Engineer: A histidine at the end of a helix sits in the middle of this site, between a hydrophobic patch and a loop. The target is a protein from Desulfosporosinus containing an RNA polymerase sigma-70 region 4 domain, and the design is a minibinder of 81 residues.

Target: MYDNNKIINAMEKCLNNSERTIFKARHGIESVPMTLEQLCSHFNISRDVLKSIESKVLRYLEQEEN

Starting design: MEFLEGLSPEEAIARLKFILEENVKSEKARKAFDIALKKGIKSVIKFFKKYIEANDFDPIDKVIAYLALEKLEEELKKESQ

Structure prediction before any mutation:
């Protein structure tokens, strides 16, 4: 199971600044989390962009499990 | 990082409700959460873990939910002392 520190490390290591801002807003890191609709409207991004960002974090976390 | 380390029990409960609503589009699930909350923290922990196991939660939301549940378990221990 992943923990808080692993998620923070993953986003810092595998995301650029713009992607990290989006990821933090979606998941309530240092802020109140946004719903998917709020996030896409606020950042003017598609759901596929968020999916790509989350996939990067998940892939990084999977590599650490190994 | 303040992400989940500074969460109050009330904030943890609010985060769990948010995660439930984003992952399970069900009035019954929402009502079940509210019923569990009326019964207390122990009931919230028990019912939320069941929902995670029974539903297809987003993997990141699942991690966050388990961290919020850890905060509630810590609060439950304080109440028993």
């Amino acid at each position: 199971m992943y923990d808080n520190n692993k998620i923070i490390n993953a986003m810092e290591k595998c995301l650029n600044n713009s992607e990290r801002t989006i990821f933090k807003a979606r998941h309530g890191i240092e802020s109140v989390p946004m719903t998917l609709e709020q996030l896409c409207s606020h950042f003017n991004i598609s759901r596929d962009v968020l999916k790509s960002i989350e996939s990067k974090v998940l892939r990084y976390l999977e590599q650490e499990e190994n | 990082m303040e992400f989940l380390e500074g969460l109050s029990p009330e904030e943890a409960i609010a985060r769990l409700k948010f995660i439930l609503e984003e992952n399970v589009k069900s009035e019954k699930a929402r009502k079940a959460f509210d019923i569990a909350l009326k019964k207390g923290i122990k009931s919230v922990i028990k019912f939320f873990k069941k929902y995670i196991e029974a539903n297809d939660f987003d993997p990141i939301d699942k991690v966050i939910a388990y961290l919020a549940l850890e905060k509630l378990e810590e609060e439950l221990k304080k109440e028993s002392q």

Analyst: That histidine is the target's H27, contacted by the binder's I60 and I64 from helix 4 and R15 from helix 1. Every structure and binding effect here is computed, not measured.

Engineer: What does L to V at position 67, in helix 4, do?

Analyst: It gives a predicted gain and is carried forward. Leucine touches only the target's N4, while valine lies against Y2, D3 and N4. The shorter side chain may let the target's N-terminus settle closer.

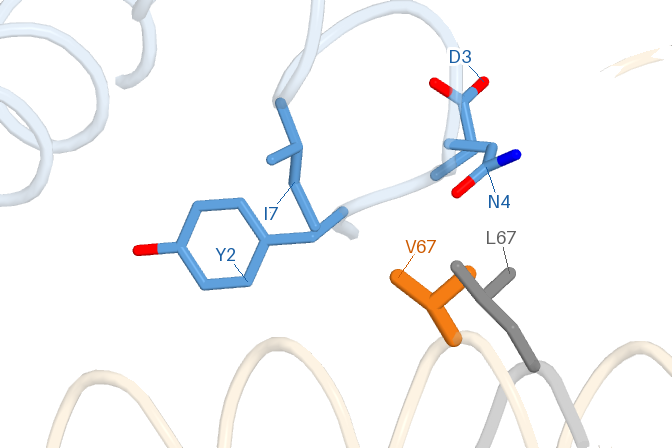
L to V at position 67 beside target Y2, D3, N4 and I7, with the old side chain gray, the new one orange and target residues blue. In every panel, a dashed line is a polar contact in that particular model; some don't hold up in repeat predictions, and the text doesn't count them.

Engineer: Next come F to N at position 18, in helix 1, and I to T at position 60.

Analyst: The predicted effect is negative. Asparagine hydrogen-bonds to the target's R26 and M34 backbone but gives up the ring's packing on M34 and T35. Threonine loses target F23 and L58, and the binder's E22 loses its salt bridge to R26. New polar contacts apparently fail to replace hydrophobic ones, though either mutation could be responsible.

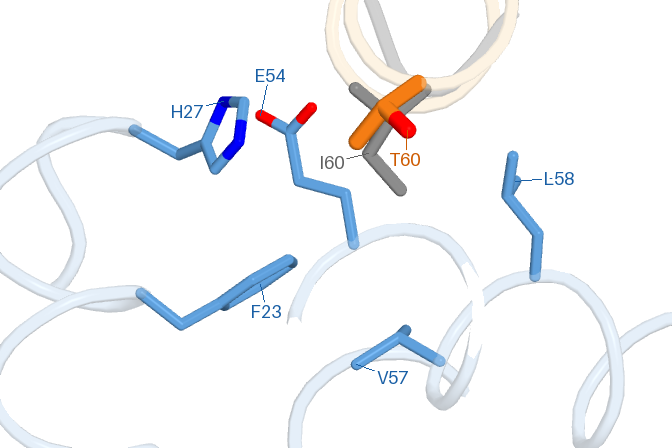
I to T at position 60, with target F23, H27, E54, V57 and L58.

Engineer: And E to L at position 22, in helix 1, with D to N at position 58, in a loop?

Analyst: That is a large predicted loss, and the variant cannot be placed reliably on the target. In the best design so far, E22 pairs with target R26 and hydrogen-bonds to the L36 backbone, and leucine can do neither. Binder D58 pairs with target K51 but lies near the like-charged E54. I suspect position 22, though it is not isolated.

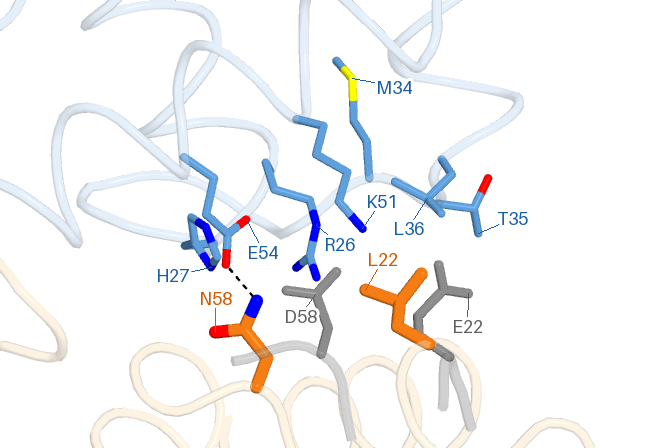
E to L at position 22 and D to N at position 58, with target R26, T35, L36, K51 and E54.

Engineer: What about F to G at position 3 and L to Y at position 4, in the N-terminal loop?

Analyst: The pair is predicted to be advantageous and is kept. Both old residues touch target I8, and the phenylalanine also touches E30, yet neither replacement holds a steady contact. Binder R15 gains a hydrogen bond to target N4, but the contacts do not really explain the result.

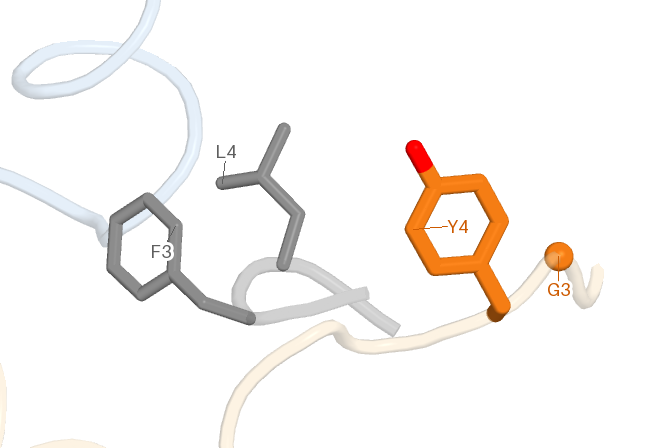
F to G at position 3 and L to Y at position 4, with the old binder overlaid on the new pose.

Engineer: Take E to K at position 11, R to Q at position 15 and D to N at position 61.

Analyst: A large predicted loss follows. Position 11 stays off the target, and position 61 only grazes H27 either way. Glutamine at 15 bonds to the H27 backbone in place of arginine's bond to target N4. Arginine's reach and charge may matter, but all three mutations alter charge.

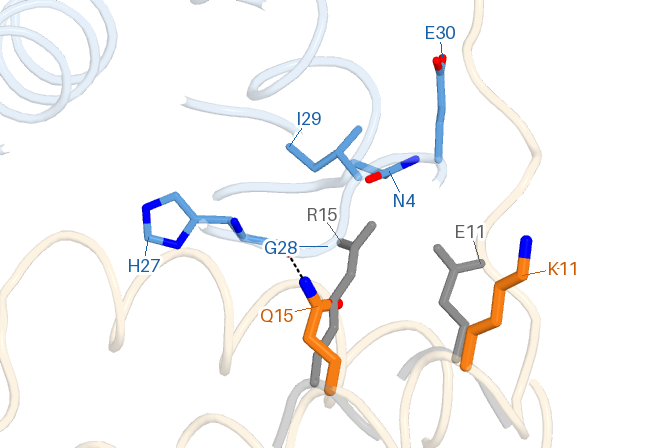
R to Q at position 15 and E to K at position 11, with target N4 and H27 to E30.

Engineer: How about L to M at position 7, R to P at position 15 and I to L at position 64?

Analyst: They are predicted to be severely damaging, with no dependable bound arrangement. Beforehand, binder L7 and R15 meet target N4, and I64 rests on H27. Proline lacks arginine's hydrogen-bond donors and tends to break helices, making it the likeliest cause.

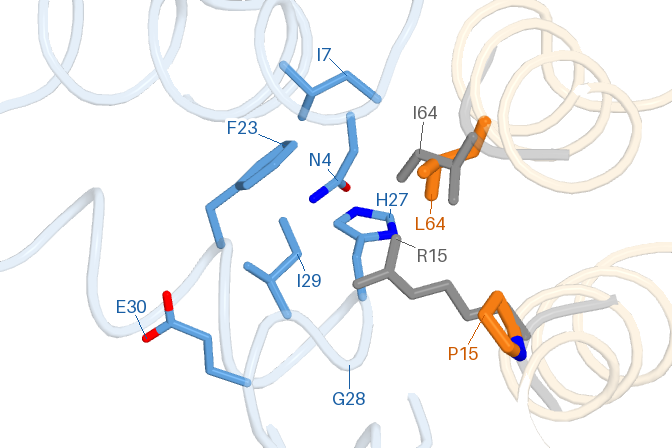
I to L at position 64 and R to P at position 15, overlaid on the earlier pose near target N4, F23, H27 and G28.

Engineer: What happens with E to D at position 70, in helix 4?

Analyst: It is predicted to be tolerated, but is not kept. Glutamate skims target M1 and Y2, and aspartate skims only M1. Shortening an acid at the rim seems to cost little.

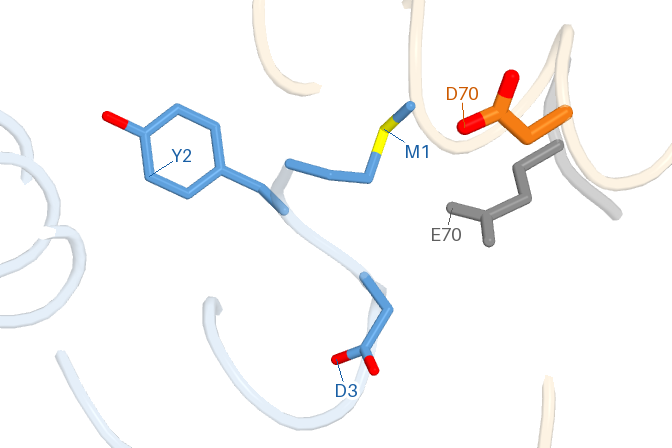
E to D at position 70, near target M1, Y2 and D3.

Engineer: Now I to M at position 60, V to Q at position 67 and E to S at position 70.

Analyst: The predicted effect is neutral, so the best design so far stands. Methionine adds target V57 to isoleucine's contacts. Glutamine hydrogen-bonds to target N4 but leaves Y2 and D3, and serine settles against M1. These exchanges may cancel.

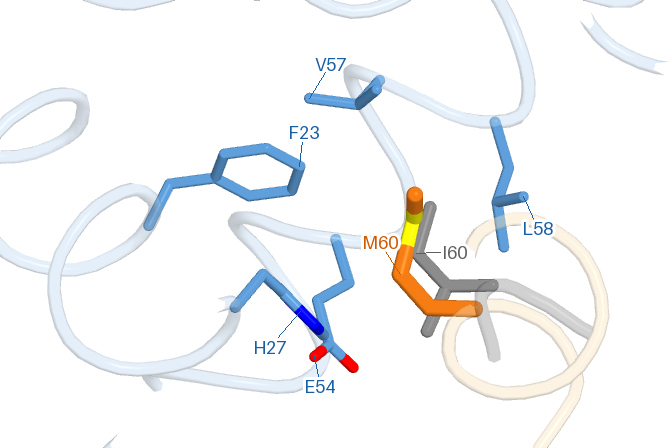
I to M at position 60, with target F23, H27, E54, V57 and L58.

Engineer: And I to M at position 60 with L to I at position 76, both in helix 4?

Analyst: Little change is predicted, and neither is adopted. Methionine again reaches target V57, while position 76 stays clear of the interface. The patch appears to accept either hydrophobic residue at 60.

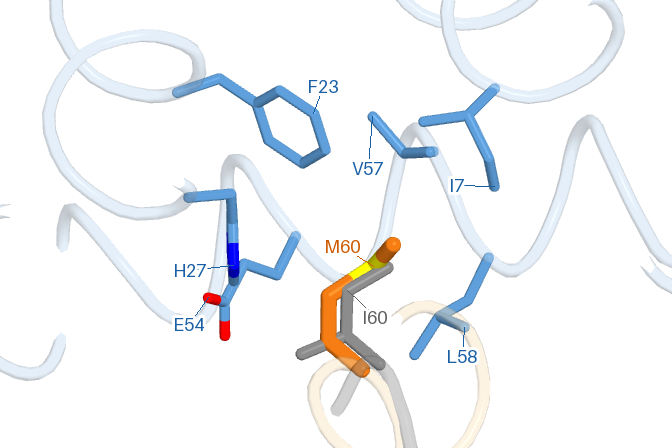
I to M at position 60, with target I7, F23, H27, V57 and L58.

Engineer: What does F to G at position 18 do alone?

Analyst: It brings a predicted loss. The ring covers target P33, M34 and T35, and glycine holds none of them. Together with the asparagine variant, this suggests the loop favors a broad nonpolar partner, though glycine may also weaken the binder's helix.

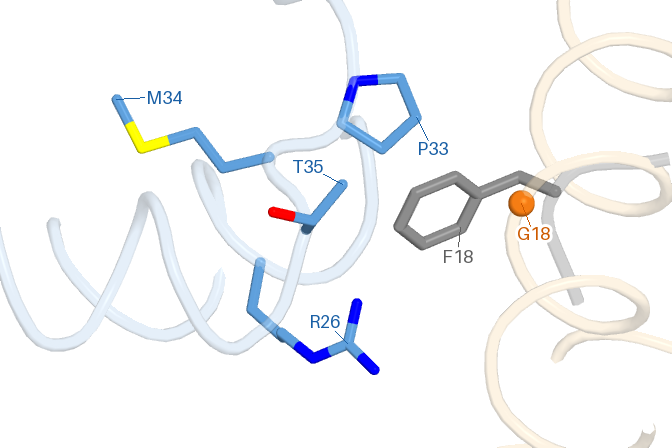
F to G at position 18, with target R26, P33, M34 and T35.

Engineer: Consider E to S at position 5, D to S at position 58 and I to M at position 60.

Analyst: The predicted effect is positive, and all three are carried forward. Serine at 58 removes an acid near target E54, although binder D61 now lies near it. Methionine gains target V57 and loses H27, while position 5 only brushes N4 and N5, as before. Since methionine variants were neutral earlier, shedding negative charge is a plausible but unproven explanation.

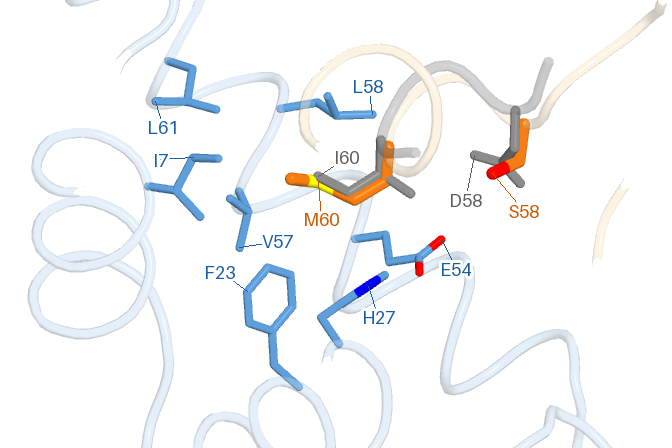
I to M at position 60 and D to S at position 58, with target F23, H27, E54, V57 and L58.

Engineer: What of E to K at position 2, in the loop, and A to L at position 68, in helix 4?

Analyst: This variant shows a large predicted gain and becomes the best design so far. Position 2, previously unengaged, hydrogen-bonds through its backbone to target N4. The binder's M1 gains packing on target I8, M11 and I29, while binder L7 and R15 let go of N4. L68 has no steady target contact and might support the fold. The N-terminus seems better seated, but neither mutation can take sole credit.

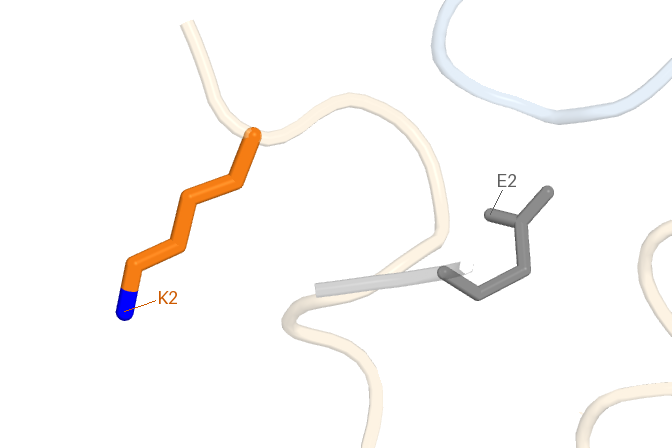
E to K at position 2, with the old binder overlaid on the new pose.

Engineer: Next are E to S at position 70 and K to D at position 71, in helix 4.

Analyst: They are predicted to be damaging. Neither position has a steady hold on the target before or after, so contacts offer no explanation.

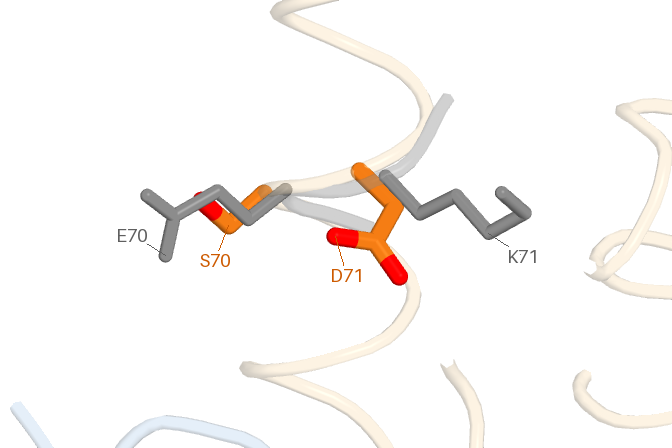
E to S at position 70 and K to D at position 71, with no target residue close enough to draw.

Engineer: And K to D at position 71 with K to A at position 78?

Analyst: Here too the predicted effect is negative. Both helix 4 positions stay off the target, while binder R15 trades a backbone bond at target S31 for one at H27. Losing two lysines makes the binder more negative, which may matter.

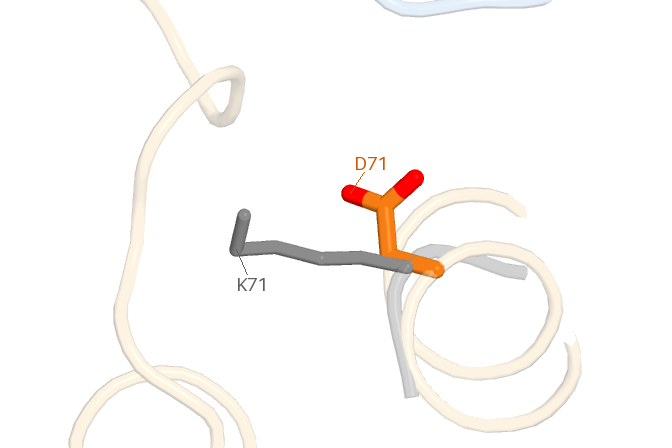
K to D at position 71, with no target residue close enough to draw.

Engineer: What about A to S at position 36, in helix 2?

Analyst: It is predicted to be tolerated without benefit, so it is left out. Neither small side chain engages the target.

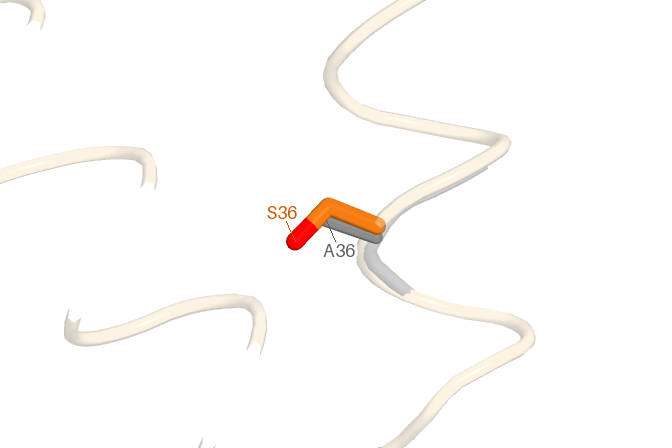
A to S at position 36, with no target residue close enough to draw.

Engineer: How does I to V at position 13 fare with E to S at position 70 and K to D at position 71?

Analyst: The result is a predicted loss. None of these positions contacts the target steadily, although binder Y4 stops packing against target N4. The loss resembles that without the valine, in helix 1.

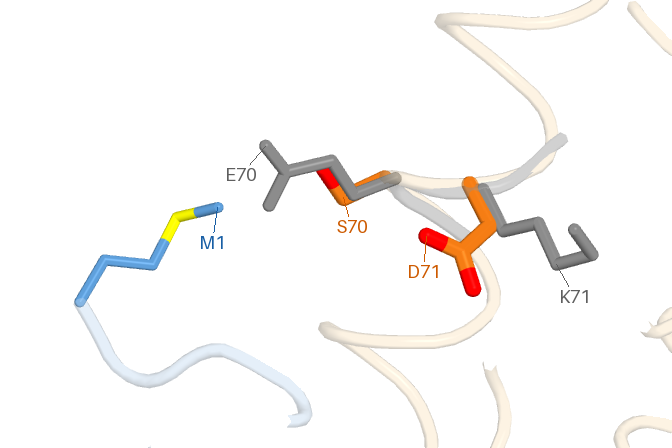
E to S at position 70 and K to D at position 71, with target M1.

Engineer: And L to I at position 76 with E to A at position 79?

Analyst: The predicted effect is negligible, and they are not kept. Both lie near the binder's C-terminus, off the interface before and after.

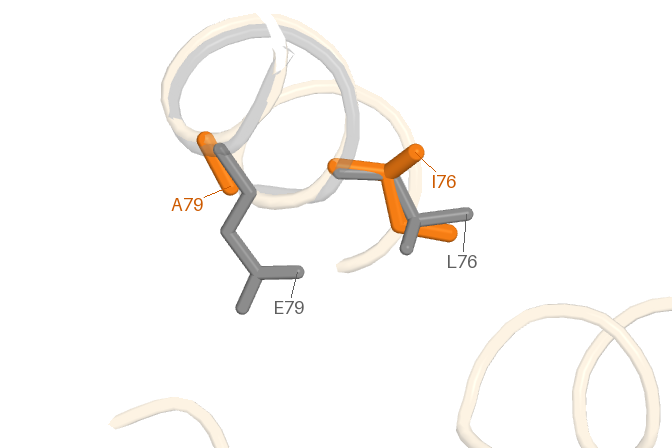
L to I at position 76 and E to A at position 79, with no target residue close enough to draw.

Engineer: What about A to L at position 12, in helix 1, and K to D at position 71?

Analyst: That pair is predicted to be damaging, again without direct target contacts. Every variant carrying D71 does worse, which implicates it even though it never appears alone. Aspartate is a poor helix former, and it reverses the lysine's charge.

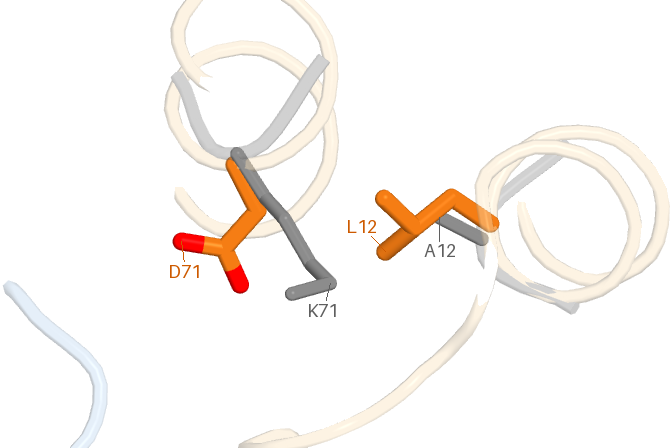
K to D at position 71 and A to L at position 12, with no target residue close enough to draw.

Engineer: Which design is best overall?

Analyst: The one carrying K2, G3, Y4, S5, S58, M60, V67 and L68. It shows a large predicted gain over the start, with a confidently modelled interface.

Final design: MKGYSGLSPEEAIARLKFILEENVKSEKARKAFDIALKKGIKSVIKFFKKYIEANDFSPMDKVIAYVLLEKLEEELKKESQ

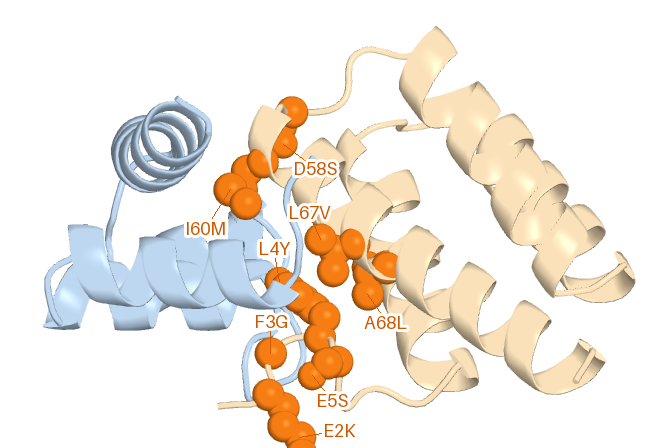
The whole final complex, with the target pale blue, the binder pale orange and side chains that differ from the start as orange spheres.

Engineer: So what does this target want from a binder?

Analyst: In helix 1, the predictions favor arginine at 15 for the backbone of target G28 and S31, an aromatic ring at 18 over P33 to T35, and glutamate at 22 for R26 and the L36 backbone. In helix 4, they favor methionine or isoleucine at 60 against target F23 and L58, isoleucine at 64 on H27, and valines at 63 and 67 along the target's N-terminal segment. The binder's own N-terminus adds M1 against target I8, M11 and I29, with K2 and Y4 bonding to N4.

The predictions argue against glycine at 18 and, from combined mutations only, against a small polar residue at 18 or 60, replacing R15 or E22, and aspartate at 71. More tentatively, they favor an uncharged residue at 58, beside target E54.